The target is a DUF2383 domain-containing protein from Alphaproteobacteria.

Target sequence: MSNQSYTPDTAAADALETLHDRTVDVLAGFDTMVEKAEPEFLPLARRFQELHRRQSSEIAALLSVAGRSPGDDGTFMSTVNRAVVSLRAIFDKIDEDVIQQIESGEQNVIDAFDEAIAQPQPPEVATKLSELRQELVRLLEEARAATS

Starting nanobody, numbered sequentially along the chain: QVQLQESGGGLVMTGGSLRLSCAVSGRSIGRYIIAWFRQAPGKEREFVSGMMWVFGLSYSADSVKDRFTISRDKTKNTVYLQMNSLKPEDTAVYYCAALRYTARTTDLAAEEFQYWGQGTQVTVSS

In silico complex, binder last:
């Protein structure tokens, strides 16, 4: 997108905000998973974490060009430090269902991509959203194949 | 930033079942752990079951893990607590609570939860 802002359709800009929120939701979950997960799931969790760090930044840039603030929750929080005893208990059950849990969380992001793409976005924005969506879908497909 | 409303409490016989509902409204429910607590008369609130909304990962206290199941309906933004094989000891006010977790969150103690519903009474009779 160019460095100039434009006057976006309200629904299109709202859909970008929602997409950013959904991306930050899963990023926060992967940040926690990377801190707590067993070693066998760590490489997978890092791939999703790194993808969503980049995608949240790119979506925030699209929001800025649309004249919207990406919100306070759009800040990436890579400096997570500390031991969490009872919160770890939630992650003790990630063995058999981890891919299904990831897919369930990521479906919210895919739905938000689809909603944003369905709105009257500038052509360069629509193209970028489709590319980002495709990257996420490919990663999910790779994750599913690796655990089957 | 979130509002919570419980429903589904009532009177049930020992061995019976109830399903509690917690309707969650507000922004970014995916940043939250949604949990059920209970408080019997004269006792402290105790953790029953909780779920990290974004991934649906859950944990239930050892005292109930074989009888209670937490679940969600993503289309209704609602968390459920299915309570089976109920005992008189399960009699309490059940609260739904929300915690916007960070990496600094250490446990699922009631003091960590920022938002609370008004509670729903569950009474298990002999």
């Amino acid at each position: 997108m160019s460095n100039q802002s434009y006057t976006p359709d309200t629904a299109a800009a709202d859909a970008l905000e929602t997409l950013h929120d959904r991306t930050v939701d899963v990023l926060a979950g992967f940040d926690t998973m990377v801190e707590k997960a067993e070693p066998e799931f760590l490489p997978l969790a890092r791939r999703f974490q790194e993808l969503h760090r980049r995608q949240s930044s790119e979506i925030a840039a699209l929001l800025s060009v649309a004249g919207r603030s990406p919100g306070d929750d759009g800040t990436f929080m890579s400096t997570v430090n500390r031991a969490v005893v009872s919160l770890r208990a939630i992650f003790d059950k990630i063995d058999e269902d981890v891919i299904q849990q990831i897919e369930s969380g990521e479906q919210n992001v895919i739905d938000a991509f689809d909603e944003a793409i369905a709105q009257p976005q500038p052509p360069e924005v629509a193209t970028k959203l489709s590319e980002l969506r495709q990257e996420l879908v490919r990663l999910l497909e790779e994750a599913r194949a690796a655990t089957s | 930033q979130v509002q919570l409303q419980e429903s589904g409490g009532g009177l049930v016989m020992t061995g019976g079942s109830l399903r509690l509902s917690c309707a969650v409204s507000g922004r970014s429910i995916g940043r939250y752990i949604i949990a059920w607590f209970r408080q019997a008369p004269g006792k402290e609130r105790e953790f029953v079951s909780g779920m990290m909304w974004v991934f649906g990962l859950s944990y239930s206290a050892d005292s109930v893990k074989d009888r209670f199941t937490i679940s969600r309906d993503k289309t209704k933004n609602t968390v459920y607590l299915q309570m089976n094989s109920l005992k008189p000891e399960d009699t309490a006010v059940y609260y739904c609570a929300a915690l916007r977790y960070t990496a600094r969150t250490t446990d699922l103690a009631a003091e960590e939860f920022q938002y609370w519903g008004q509670g729903t009474q569950v009474t298990v009779s002999s």

All structures and binding outcomes here are computed, and none has been tested experimentally.

## Candidate 1: R31M, F55Q

Q: Binder Arg31 rests on target Asp25 and Ala28, and binder Phe55 nestles among target Gly29, Phe30, Met33, Ile102 and Gly105. Would R31M with F55Q be predicted to mature affinity?

A: No, predicted affinity erodes, with no reliable docking. Polar glutamine probably suits that greasy patch poorly, though losing arginine may also matter.

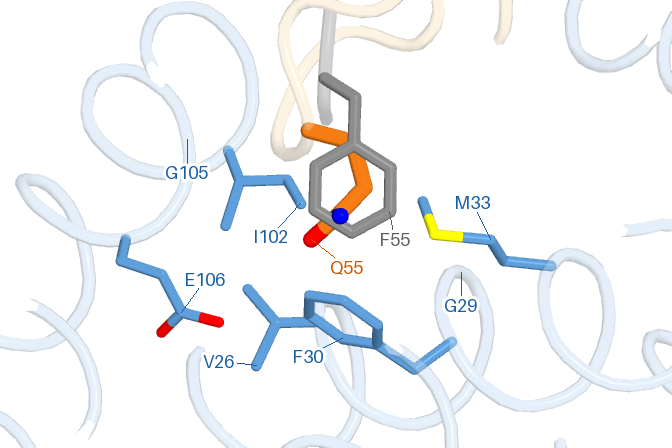
F55Q near target Phe30, Met33 and Ile102, with the old side chain gray, the new orange and the target blue. Throughout, dashed lines are the polar contacts of just the one model drawn; a bond that most other predictions lack is treated as absent in the text.

## Candidate 2: G30R, S58W, D107N

Q: Binder Gly30 grazes target Asp25, Ser58 grazes target Ile90 and Lys93, and Asp107 grazes target Val84. Is G30R, S58W and D107N better, worse or a tie?

A: Worse, by prediction. The binder's placement becomes uncertain, and those faint contacts don't explain why.

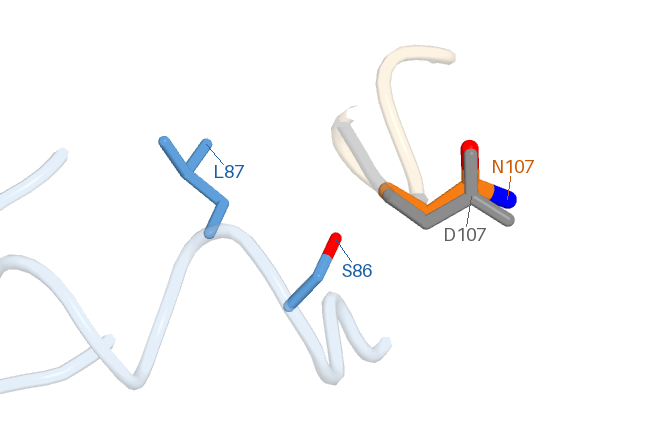
D107N overlaid on the parent's pose, near target Ser86 and Leu87.

## Candidate 3: G30L, G56N

Q: Binder Gly30 and Gly56 brush target Asp25 and Gln101, respectively. What verdict does G30L with G56N get?

A: Neutral; predicted binding is flat. Leu30 meets target Asp25 and Asn108, while Asn56 still skims Gln101. Binder Arg31 and Glu111 gain salt bridges to target Asp25 and Arg82, but binder Val54 loses Asp25. The parent stays.

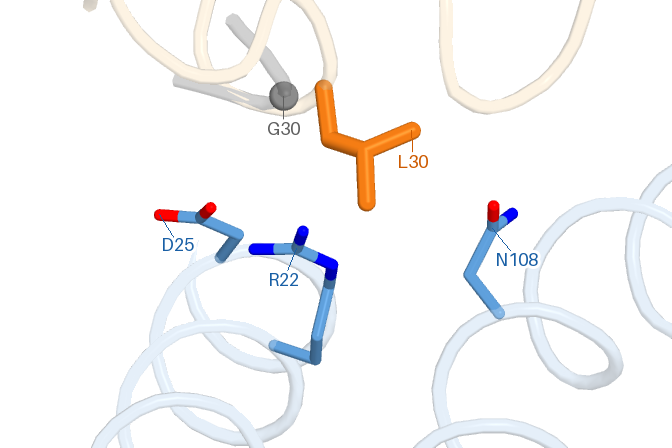
G30L beside target Arg22, Asp25 and Asn108.

## Candidate 4: V54L, Y101S, A103D

Q: Binder Val54 sits against target Asp25 and Val26, Tyr101 skims target Ala28, Gly29 and Thr32, and Ala103 has no lasting contact. Do V54L, Y101S and A103D make a weaker binder?

A: Yes, a weaker one is predicted, without a dependable pose. Crowding, a lost ring or the added charge could each be responsible.

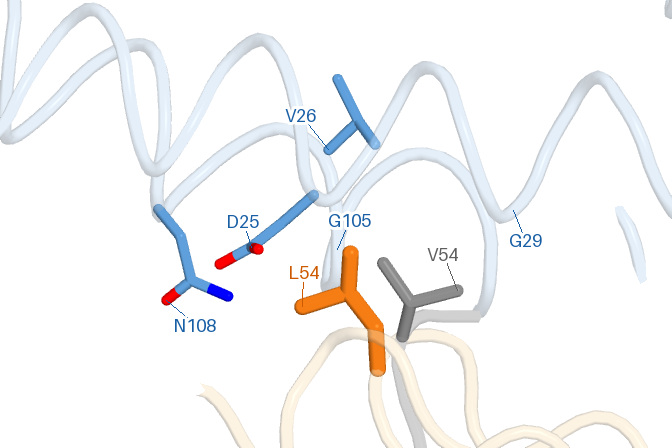
V54L near target Asp25, Val26 and Gly29.

## Candidate 5: G30Y, T105M

Q: Binder Gly30 lightly meets target Asp25, as Thr105 does target Leu87. Would G30Y with T105M mature affinity?

A: No, modelled affinity erodes, and no convincing complex emerges. Both mutations add bulk, but leucine was tolerated at 30, so the cause is unclear.

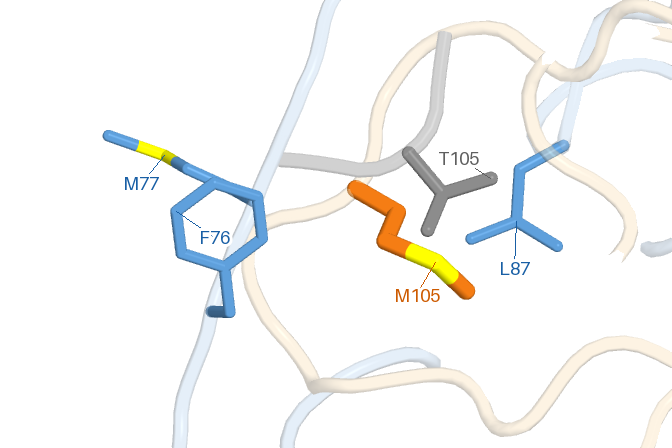
T105M near target Phe76, Met77 and Leu87.

## Candidate 6: F55K, Y59N, L108E

Q: Binder Phe55 occupies the patch around target Phe30, Tyr59 leans on target Ala89 and Ile90, and Leu108 grazes target Ser86 and Ile90. Better, worse or tie for F55K, Y59N and L108E?

A: Worse in the prediction, with docking unresolved. Stripping hydrophobic side chains from a hydrophobic surface is the likely problem, and both polar replacements of Phe55 now belong to losing candidates.

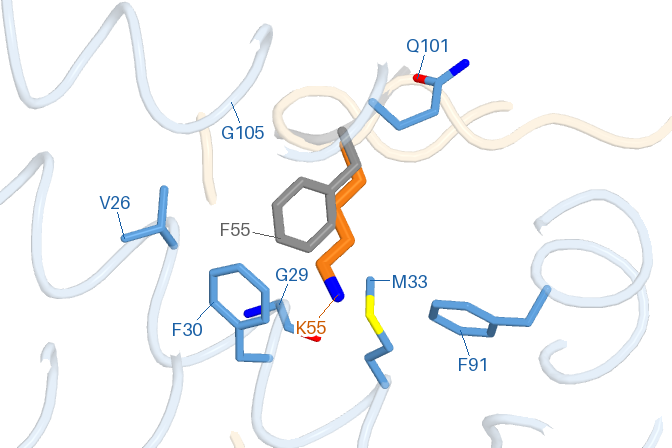
F55K overlaid on the parent's pose, near target Val26, Phe30 and Met33.

## Candidate 7: L57F, T102W

Q: Binder Leu57 contacts target Phe91, Ile94 and Gln101, while Thr102 has no regular partner. What is the verdict on L57F with T102W?

A: Favourable; predicted binding rises sharply, making this the parent. The pose shifts. Phe57 lies against target Met33, Ile90, Phe91, Val98 and Gln101, and Trp102 reaches target Ala28, Met77 and Asn81. Binder Arg31 gains salt bridges to target Asp21 and Asp25. The phenyl ring plausibly fills the hydrophobic site better, though neither mutation is tested alone.

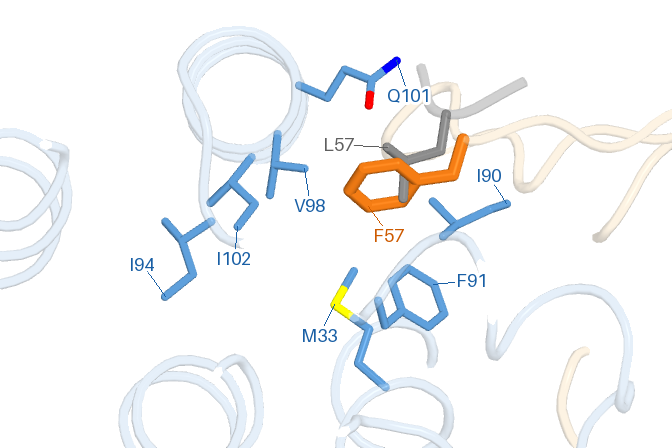
L57F among target Met33, Ile90, Phe91 and Val98.

## Candidate 8: L99P, R100Q, T106N

Q: Binder Leu99 has no stable contact, Arg100 forms a salt bridge with target Asp72, and Thr106 brushes target Val85. Do L99P, R100Q and T106N weaken binding?

A: Not weaker; predicted stronger, in fact, and all three carry forward. Pro99 stays off the target, Gln100 merely grazes target Phe76, and Asn106 skims target Val84 and Val85. The contacts don't explain the gain; perhaps proline stiffens the CDR3 loop.

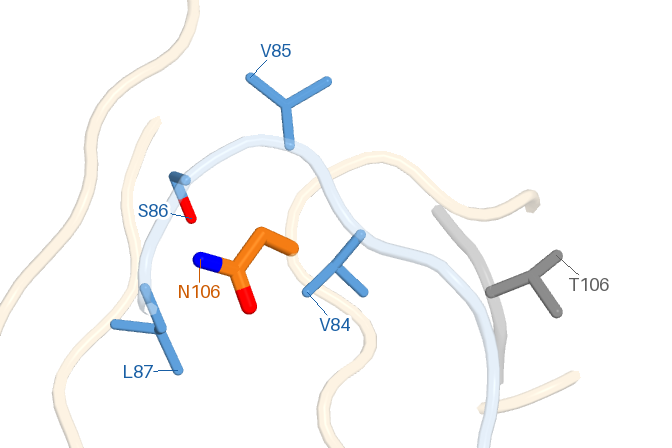
T106N near target Val84 and Val85, with the old binder overlaid on the new pose.

## Candidate 9: Q100R, W102T, D107E

Q: Binder Gln100 grazes target Phe76, Trp102 rests on target Ala28 and Met77, and Asp107 brushes target Ala83 and Val85. Would Q100R, W102T and D107E mature affinity?

A: No, computed affinity stays flat, and the parent remains. In a shifted pose, Thr102 meets target Arg82, Arg100 skims target Val80, and Glu107 skims target Val84 and Val85. Tryptophan seems dispensable here, hinting that Phe57 mattered more in candidate 7.

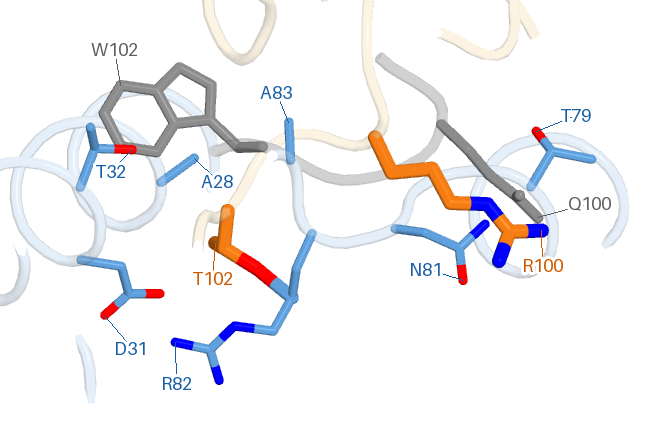
W102T and Q100R near target Ala28, Asn81 and Arg82, with the old binder overlaid on the new pose.

## Candidate 10: R104Y, D107E

Q: Binder Arg104 lacks a consistent partner, and Asp107 grazes target Ala83 and Val85. Is R104Y with D107E better, worse or a tie?

A: A predicted tie, so neither is kept. Tyr104 lies on target Asp31 and Thr32, hydrogen bonding to Asp31, while Glu107 brushes target Val84. New contacts need not bring a gain.

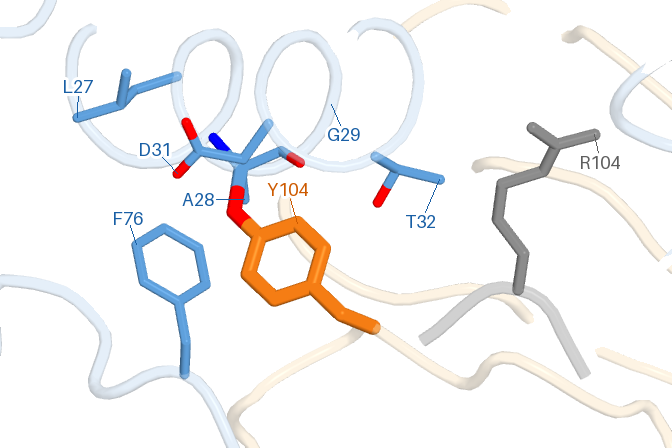
R104Y near target Asp31 and Thr32, with the old binder overlaid on the new pose.

## Candidate 11: S28N, F57Y

Q: Binder Ser28 hydrogen bonds to target Asp21 and Arg22, and Phe57 fills the site around target Ile90 and Phe91. What verdict do S28N and F57Y get?

A: Unfavourable; predicted binding goes down. Asn28 keeps the Arg22 bond but only leans on Asp21, and Tyr57 loses Ile90. The lost bond or a hydroxyl in greasy surroundings could account for it.

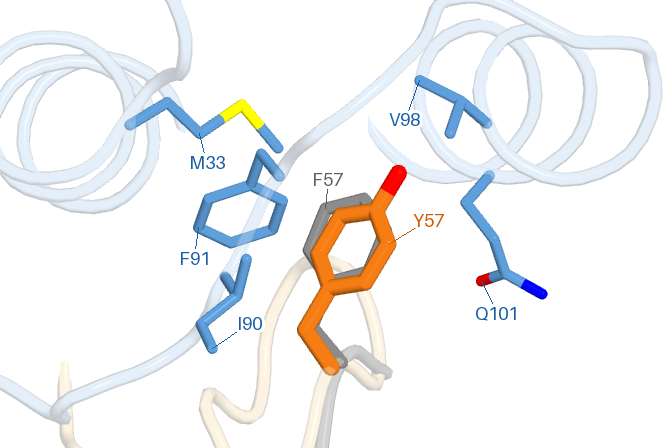
F57Y among target Met33, Ile90, Phe91 and Val98.

## Candidate 12: R31S, Y59H

Q: Binder Arg31 forms salt bridges with target Asp21 and Asp25 and rests on Val24, while Tyr59 covers target Val85 and Leu87. Do R31S and Y59H make a weaker binder?

A: Yes, weaker as modelled, and the pose moves. Ser31 only hydrogen bonds to Asp25, and His59 loses Leu87. The acidic patch probably prefers a long, positive side chain, though the smaller ring may share the blame.

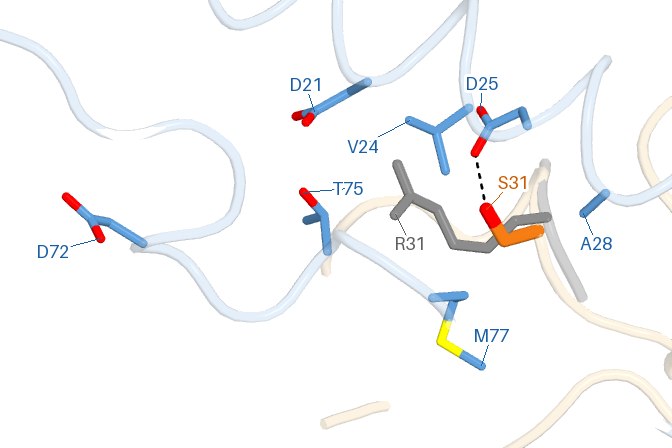
R31S near target Asp21, Val24 and Asp25.

## Candidate 13: D107E, F113Y

Q: Binder Asp107 skims target Ala83 and Val85, and Phe113 makes no lasting contact. Would D107E with F113Y mature affinity?

A: Yes, predicted affinity matures, giving a new parent. Glu107 forms a salt bridge with target Lys36 and lies against Leu87, while Tyr113 stays off the target. Glutamate's reach may help, but it made no such bridge in candidates 9 and 10, so Tyr113 could contribute indirectly.

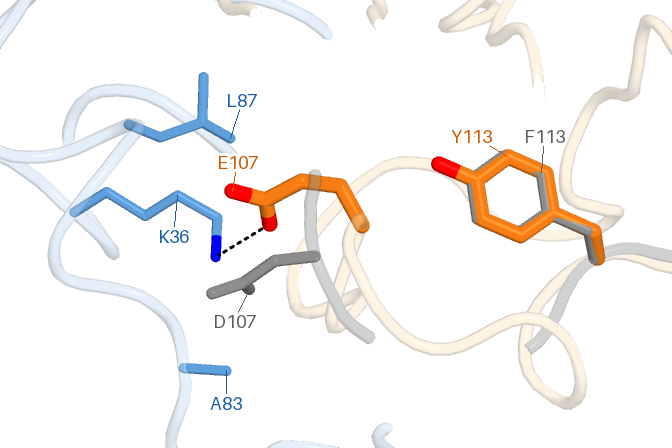
D107E and F113Y, with target Lys36, Ala83 and Leu87 drawn and the old binder overlaid on the new pose.

## Candidate 14: Q100R, R104Y

Q: Binder Gln100 now has no steady partner, and Arg104 forms a salt bridge with target Glu35. Better, worse or tie for Q100R with R104Y?

A: A tie by computation; the parent stands. Arg100 finds no partner, Tyr104 rests on target Glu35 and Ser78, and binder Met52 loses target Met33. Ring contact may offset the lost bridge.

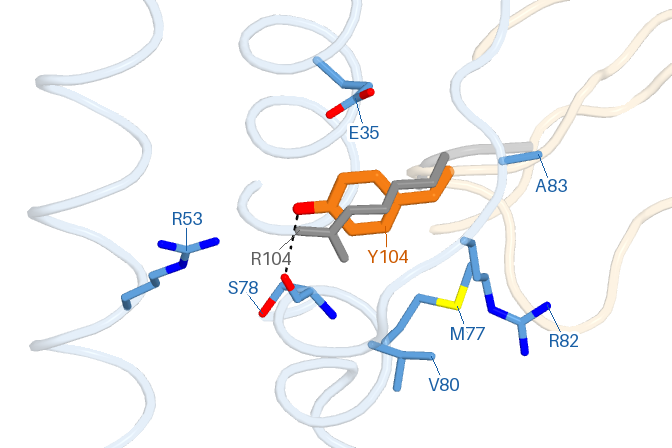
R104Y near target Glu35 and Ser78.

## Candidate 15: G30D, L108N

Q: Binder Gly30 grazes target Asp25, and Leu108 has no persistent contact. What is the verdict on G30D with L108N?

A: Unfavourable; predicted binding falls steeply. Asp30 hydrogen bonds to target Asn108 but presses against like-charged Asp25, while the binder's Asn108 finds no partner. Binder Ser28 loses its bond to target Asp21, and Glu107 its bridge to target Lys36. Repulsion is a plausible cause, though it cannot explain the earlier losses involving arginine or tyrosine at 30.

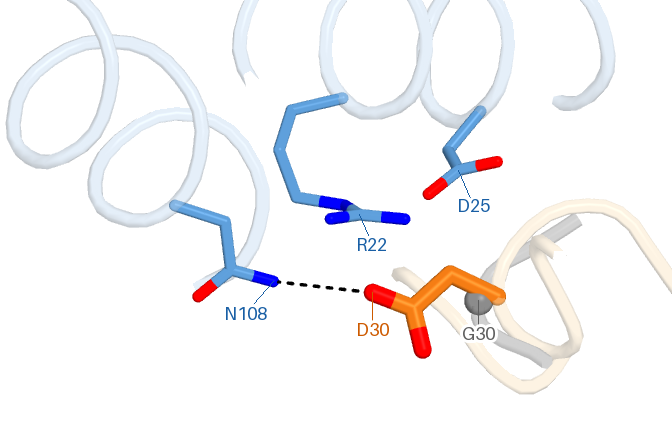
G30D beside target Arg22, Asp25 and Asn108.

## What the target wants

Candidate 13 is the best overall, carrying L57F, L99P, R100Q, T102W, T106N, D107E and F113Y. Its predicted binding is far better than the start's, with moderate confidence in the interface.

Final sequence: QVQLQESGGGLVMTGGSLRLSCAVSGRSIGRYIIAWFRQAPGKEREFVSGMMWVFGFSYSADSVKDRFTISRDKTKNTVYLQMNSLKPEDTAVYYCAAPQYWARTNELAAEEYQYWGQGTQVTVSS

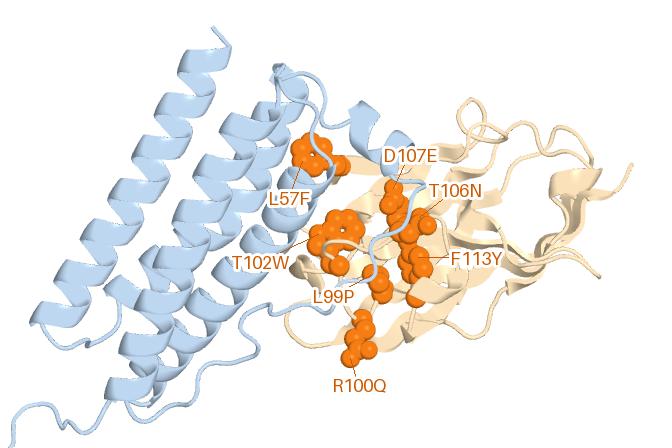
The final complex, with the target pale blue, the binder pale orange and mutated side chains as orange spheres.

The predictions favor a hydrophobic CDR2, with binder Met52, Val54, Phe55 and Phe57 covering target Val26, Phe30, Met33, Phe91, Val98 and Ile102, and Tyr59 on target Leu87. Around it they favor complementary polar groups: binder Arg31 and Ser28 at the patch containing target Asp21 and Asp25, and Glu107 facing target Lys36. Binder positions 100, 102 and 104 look more forgiving.

They disfavor polar replacements at binder positions 55, 57 and 59, losing Arg31, and an acid at 30, where glycine is the safe choice. Because every candidate combines mutations, these single-position preferences remain inferences.